# Fitting a minibinder to the exposed helix of a transposase

A long, exposed helix offers a binder no deep pocket to fill. At this site on a transposase from the Terrabacteria group, leucines and aromatic rings lay among glutamates, arginines and asparagines, with a loop at either end. The chemical problem was to cover the nonpolar surface while leaving its polar neighbours either water or a suitable partner.

Target sequence, possibly one domain of the protein: MPEAYPEEFRRRAVELVRSGGQLFARIAKDLGVHESTLGNWAGCADVDEGRREGVSSQERKELVELRRRNRVLETENEILRKASAYFAGENVLPK

Starting binder, 82 residues with two helices facing the target: SNPYAGLSRAERERLLRRMTGEFQALLARARRAIDRLRRMVAGQEAAPSERRNREIEELMDEIFRMRDELFAMIENMLLVMQ

The predicted pose of the binder on its target:
Amino acid sequence: MPEAYPEEFRRRAVELVRSGGQLFARIAKDLGVHESTLGNWAGCADVDEGRREGVSSQERKELVELRRRNRVLETENEILRKASAYFAGENVLPK
Amino acid sequence: SNPYAGLSRAERERLLRRMTGEFQALLARARRAIDRLRRMVAGQEAAPSERRNREIEELMDEIFRMRDELFAMIENMLLVMQ
């Protein structure tokens, strides 16, 4: 699932957690999300806002794209390896 | 049009063998570069840096140039086979 929740919804959820007025579990229940999901959102916001060390959301998006491009190159390389075997085989020229 | 149409079968066999060797050498170089890229991307995940990001971009450009050449070589090798 590429998008589970809108960015505005996530941002508001983090604001509720940071307000300190409610128990974490209560916030998760009221919003209909798992506690682990809510914790991830708060942690990611802390990193993105400089309150915690870690890879930012922007840096993470760039890394995902780099991984995607690398996988494409690996796939194309495997196709080229099969082509190499074909050209190295016997009877490639017409009789 | 086919630039190889005038070659004898023996000439085509020698040419194709040479082209295949050149293709295999470039492919091996490209494979090593792709493996290096994978390791550099893993390093960037662990500790992002602008210097490594520039090195990744340079390596990726080199790999794409090799990939384009490998595909162009396939087109020429297919013409030799006609």

All structures and effects on binding were computed with a model, and none was measured. Each variant was made from the best design so far, called the parent, and compared with it.

## 1. L27K

Leu27, in the binder's first helix, rested against target Leu80 and Arg81. Set against the parent, the L27K variant was predicted to bind far more weakly.

The variant could not be placed reliably on the target, so its contacts were unknown. Lysine probably imposed two costs: a charge beside nonpolar Leu80 and repulsion from Arg81. Leucine was retained.

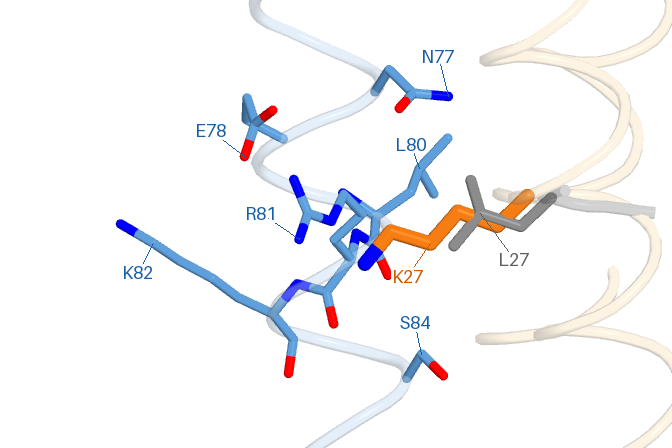
L27K laid onto the parent's pose, with the old side chain gray, the new one orange and target residues, including Leu80 and Arg81, blue. Here and below, any dashes link polar atoms that lie close in one sampled model; a bond that most other predictions lack is treated as absent in the text.

## 2. E57R

Glu57, in the binder's second helix, had no steady partner on the target. Bearing the E57R replacement, the binder was predicted to bind with about the same strength.

Arginine found no lasting contact either, which probably explained why reversing the charge mattered so little in this background. The parent stayed.

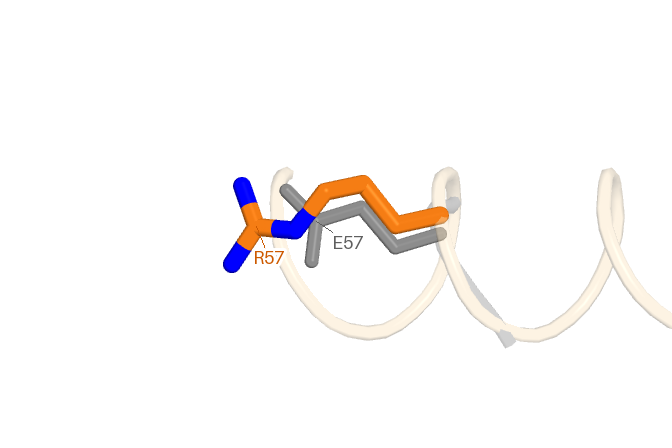
E57R, with no target residue near enough to be drawn.

## 3. M60Q

Met60, in the binder's second helix, lay against target Arg69. The thing to know about M60Q was that it strengthened the predicted interaction.

Gln60 hydrogen-bonded to target Arg69, Asn70 and the backbone of Leu66, while touching Arg69 and Leu73. Nearby, binder Asp61 gained a salt bridge to Arg69 and binder Phe64 reached target Val72, although binder Ile34 left Leu73. An amide plausibly suited this partly polar patch, but the benefit could also have come from removing methionine and letting the neighbours settle. M60Q was carried forward.

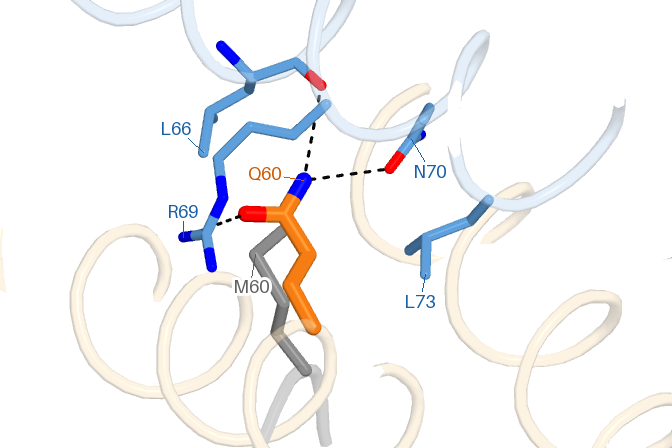
M60Q with target Leu66, Arg69, Asn70 and Leu73.

## 4. Q24G and E45D

In the binder's first helix, Gln24 hydrogen-bonded to target Ser84, and Glu45 lay along target Arg67 in a salt bridge. Computed against the parent, Q24G with E45D came out negative for binding.

Gly24 made no steady contact, and the shorter Asp45 kept the salt bridge but lost the packing. Glycine may also have loosened the helix by making its backbone more flexible. The two effects could not be separated, and neither replacement was kept.

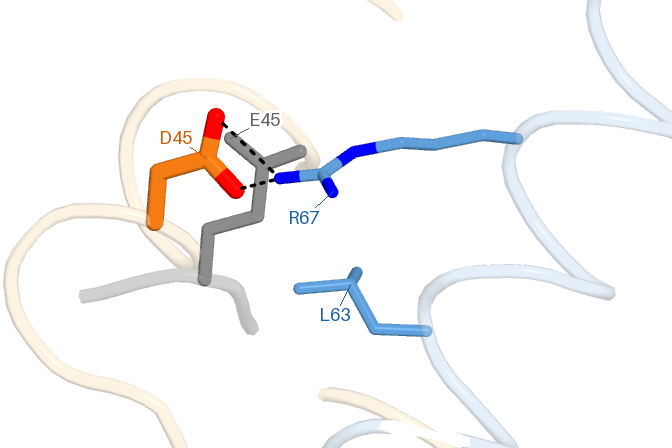
E45D with target Leu63 and Arg67.

## 5. F23S

Phe23, in the binder's first helix, covered target Leu80 and Ser84. Computationally, the binder carrying F23S bound less favorably than the parent.

Ser23 hydrogen-bonded to Ser84 but no longer reached Leu80. Binder Leu16 and Thr20 also lost their respective contacts with target Val92 and Phe87. One hydrogen bond was apparently poor payment for the surface that an aromatic ring had buried. Phenylalanine stayed.

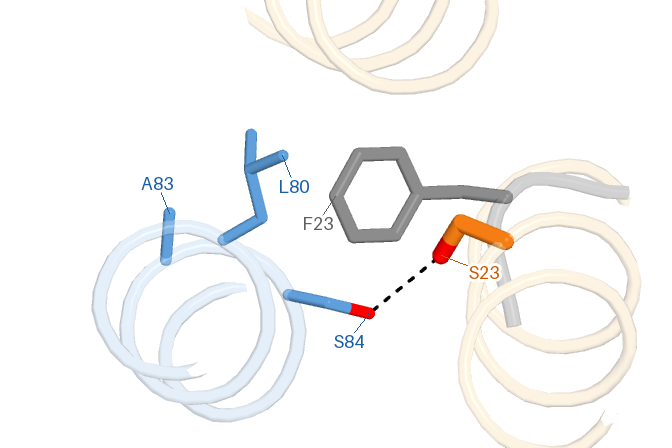
F23S with target Leu80, Ala83 and Ser84.

## 6. F71V

Phe71 met target Leu80 from the binder's second helix. When the F71V variant was set against the parent, their predicted binding was indistinguishable.

Val71 only grazed Leu80, and binder Ile74 lost contact with target Ala83. This ring seemed more dispensable than binder Phe23, perhaps because other side chains still covered the same leucine. The parent was unchanged.

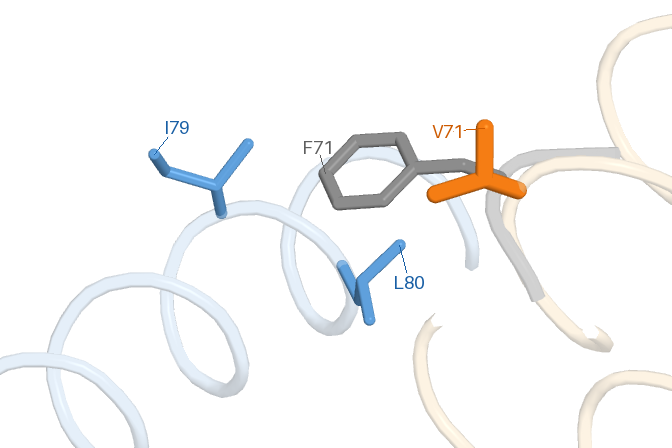
F71V with target Ile79 and Leu80.

## 7. E13L and Q60V

Glu13, in the binder's first helix, touched Leu93 in the target's tail, while binder Gln60 hydrogen-bonded to target Leu66, Arg69 and Asn70. Bearing E13L and Q60V, the binder had essentially unchanged predicted strength.

Leu13 still met Leu93, whereas Val60 lost the hydrogen bonds and merely brushed Leu66. Either the new leucine offset a loss at position 60, or those bonds mattered less than the absence of methionine. Neither replacement was adopted.

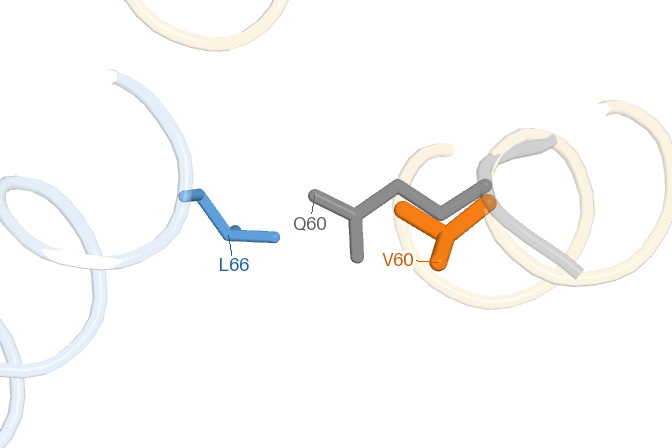
Q60V with target Leu66, the old binder laid onto the new pose.

## 8. I34L and E57R

Ile34, in the binder's first helix, contacted target Asn77, and binder Glu57 now lightly touched target Leu66 and Arg69. The point to remember about I34L with E57R was that the pair strengthened the modelled interaction.

Leu34 reached target Glu74 as well as Asn77. Arg57 formed a salt bridge with target Glu62 and lay against Leu66 and Arg69, despite the latter's like charge. Binder Asn53 also gained contacts with Glu62 and Leu66. Since E57R alone had made little difference in an earlier parent, the gain may have required leucine's different shape or the changed surroundings, but I34L was never tested alone. Both replacements were carried forward.

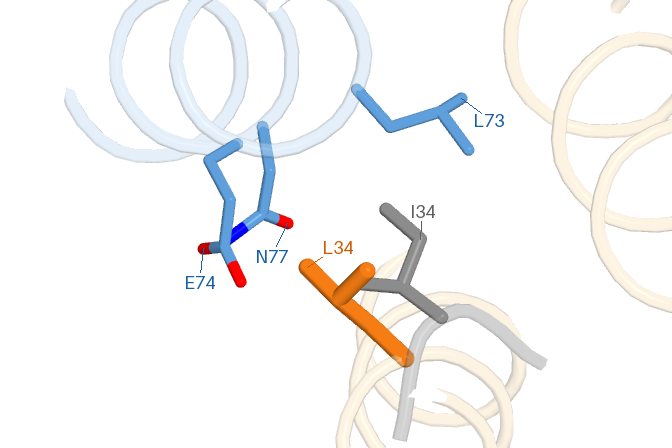
I34L with target Leu73, Glu74 and Asn77.

## 9. Q24A and V41I

In this parent's first helix, Gln24 only skimmed target Ser84 and Ala88, and Val41 scarcely reached target Asn70. The computed outcome of Q24A with V41I was flat for binding.

Ala24 stayed in faint contact with Ser84, while the larger Ile41 settled against Asn70, which lost its hydrogen bond to binder Gln60. Small gains and losses may have cancelled. Position 24 appeared to tolerate a short side chain that, unlike glycine, favors a helix. The parent stood.

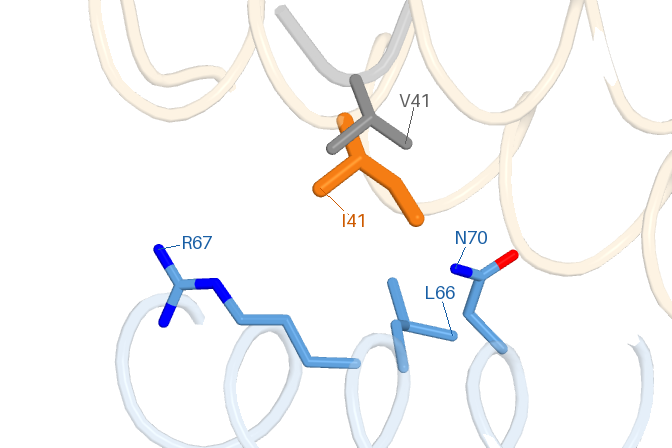
V41I with target Leu66, Arg67 and Asn70.

## 10. L27V

Binder Leu27 still sat against target Leu80. In the computation, the binder carrying L27V compared unfavorably with the parent.

Val27 touched both Leu80 and Arg81 of the target, so its contacts alone did not explain the decline. Valine is shorter, branches closer to the backbone and is less suited to helices, so it may have filled the space less well despite being nonpolar. Leucine was again retained.

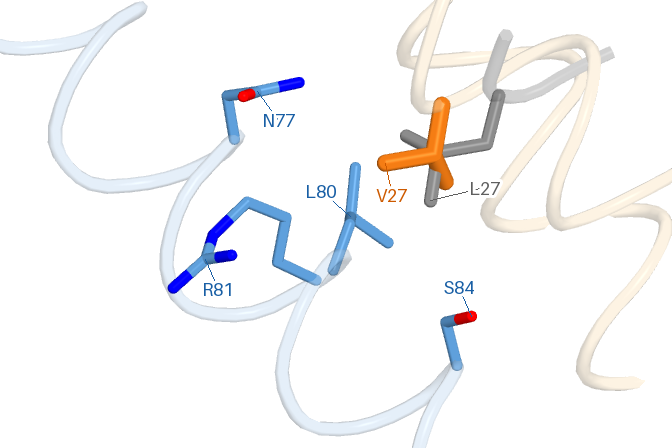
L27V with target Asn77, Leu80, Arg81 and Ser84.

## 11. R31E and L37H

In the binder's first helix, Arg31 hydrogen-bonded to target Asn77 and lay against the like-charged target Arg81, while Leu37 grazed target Asn70 and Leu73. Set against the parent, the variant with R31E and L37H showed inferior predicted binding.

Glu31 kept the bond to Asn77 and made a salt bridge with Arg81, and His37 hydrogen-bonded to Asn70. Elsewhere, binder Leu34 lost target Glu74 and binder Asn53 lost target Leu66. Polar groups must shed water to pair, and the new bonds may not have repaid that cost. Neither replacement could be blamed alone, and both were dropped.

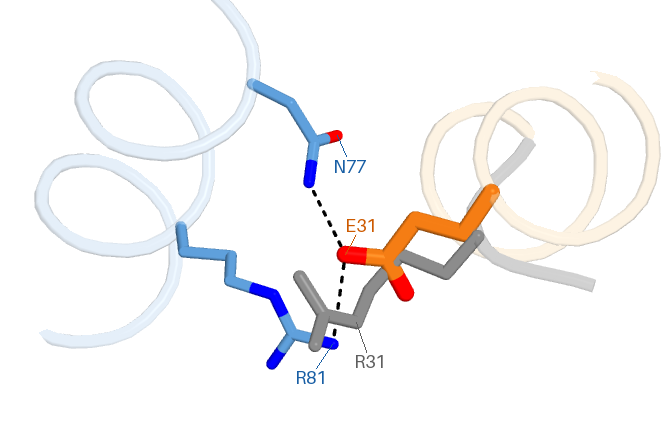
R31E with target Asn77 and Arg81.

## 12. R9Y

Arg9, early in the binder's first helix, touched target Leu93 and hydrogen-bonded to the backbone of target Pro94 and Lys95. Bearing R9Y, the binder was expected to bind about as strongly as before.

Tyr9 lay against Leu93 and Lys95 and bonded to the Leu93 backbone. The tail seemed to accept either large side chain, each offering a hydrogen-bond donor. Arginine remained.

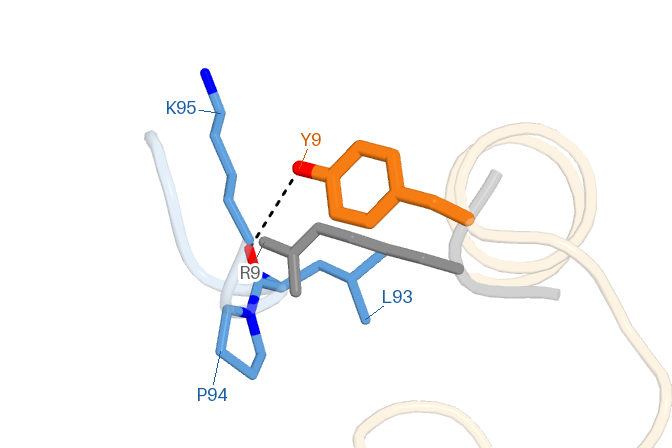
R9Y with target Leu93, Pro94 and Lys95.

## 13. E45R and R67K

Binder Glu45 made only marginal contact with target Arg67 in this parent. The binder's own Arg67, in its second helix, formed a salt bridge with target Glu76. The thing to know about E45R with R67K was that the pair weakened the predicted interaction.

Arg45 brought a positive charge near target Arg67. Lys67 touched target Leu73, Glu76 and Leu80 without forming the salt bridge, and the bridge from binder Arg57 to target Glu62 also disappeared. Poorer charge matching was the likely cause, though each replacement's share was unknown. The parent was kept.

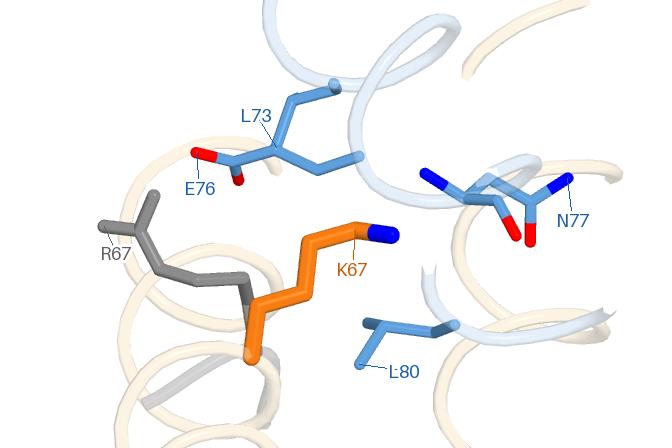
Binder R67K with target Leu73, Glu76, Asn77 and Leu80.

## 14. R12M and I74V

Arg12, in the binder's first helix, brushed target Leu93, while Ile74, in its second, fitted against target Ala83 and Phe87. Computed against the parent, R12M with I74V was negative for binding.

Met12 touched Leu93 just as lightly. Val74 held Phe87 but lost Ala83, and binder Thr20 lost target Ala88. Looser nonpolar packing was a plausible cause, although an effect of R12M could not be excluded. Neither was carried forward.

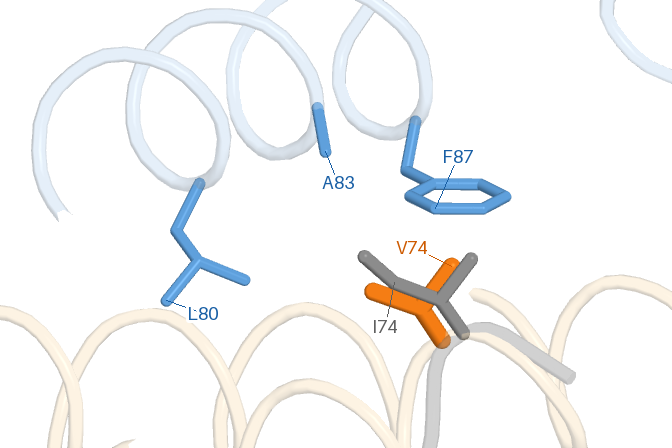
I74V with target Leu80, Ala83 and Phe87.

## 15. Q44D

Gln44, near the end of the binder's first helix, leaned on target Leu63. Computationally, the binder carrying Q44D bound comparably to the parent.

Asp44 had no steady partner, but Pro48 in the binder's connecting loop took up contact with Leu63, possibly compensating. Glutamine stayed.

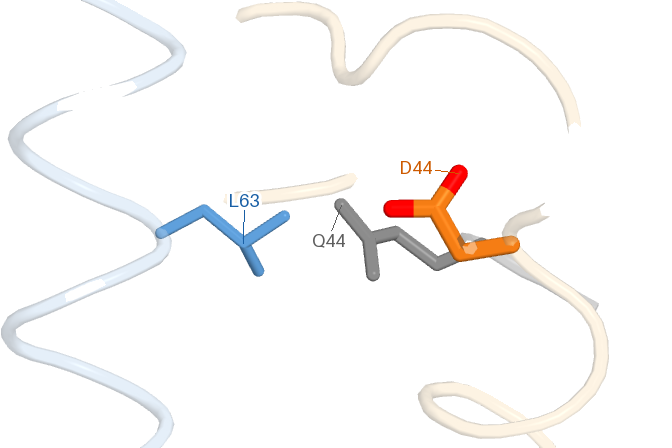
Q44D with target Leu63.

## 16. V41I and I63A

Binder Val41 lay just within reach of target Asn70, and Ile63, in the binder's second helix, rested on target Leu73. Set against the parent, the variant with V41I and I63A showed superior predicted binding.

Ile41 made fuller contact with Asn70, and Ala63 still touched Leu73, which binder Leu34 now reached too. Alanine favors helices and may have allowed a closer fit around that leucine. V41I had brought no gain alongside Q24A, which hinted at a role for I63A or for the combination, but neither was tested alone. Both were kept.

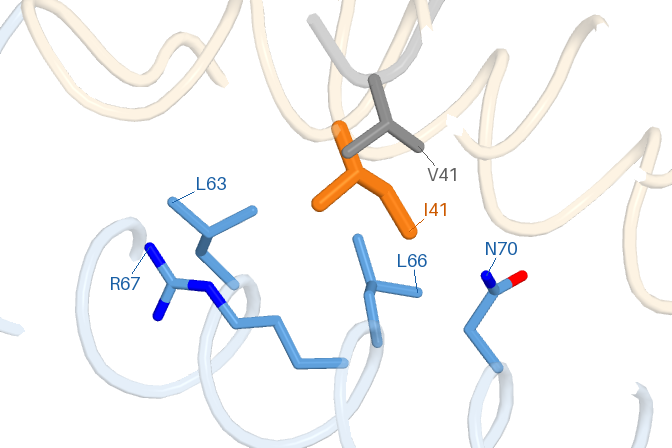
V41I with target Leu63, Leu66, Arg67 and Asn70.

## What this target wanted from a binder

The best design overall carried I34L, V41I, E57R, M60Q and I63A, and its predicted binding was far better than that of the start, with a confidently modelled interface.

Final sequence: SNPYAGLSRAERERLLRRMTGEFQALLARARRALDRLRRMIAGQEAAPSERRNREIRELQDEAFRMRDELFAMIENMLLVMQ

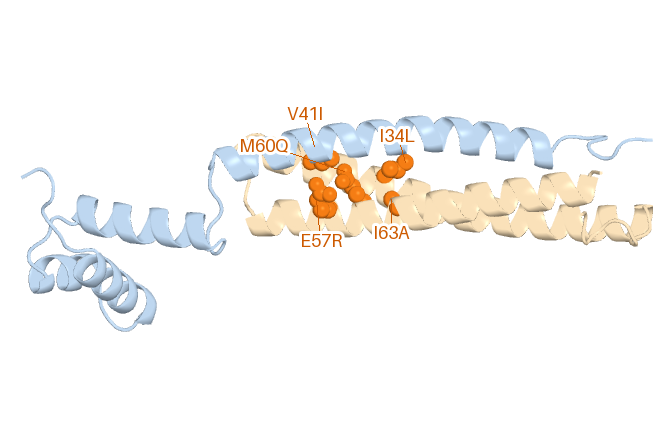
The whole final complex, with the target pale blue, the binder pale orange and the side chains that differ from the start as orange spheres.

The predictions favored well-fitted nonpolar cover from target Leu80 to Phe87. The clearest evidence was for leucine at binder position 27 and a large ring at 23, with less direct support for isoleucine at 74. Around target Asn70 and Leu73, they favored binder Leu34, Ile41 and a small Ala63 in combination, and glutamine over methionine at 60. Along the charged flanks, the favored design paired binder Arg57 with target Glu62, binder Glu45 with target Arg67, and binder Arg67 with target Glu76, although no bridge was shown to help by itself.

Binder positions 9, 44 and 71 tolerated the replacements tried. The predictions argued against lysine or valine at 27 and a small polar residue at 23. On the weaker evidence of paired replacements, they also disfavored glycine at 24, a positive charge at 45 and lysine at 67. Added hydrogen bonds and salt bridges, as at 31 and 37, were no guarantee of better predicted binding.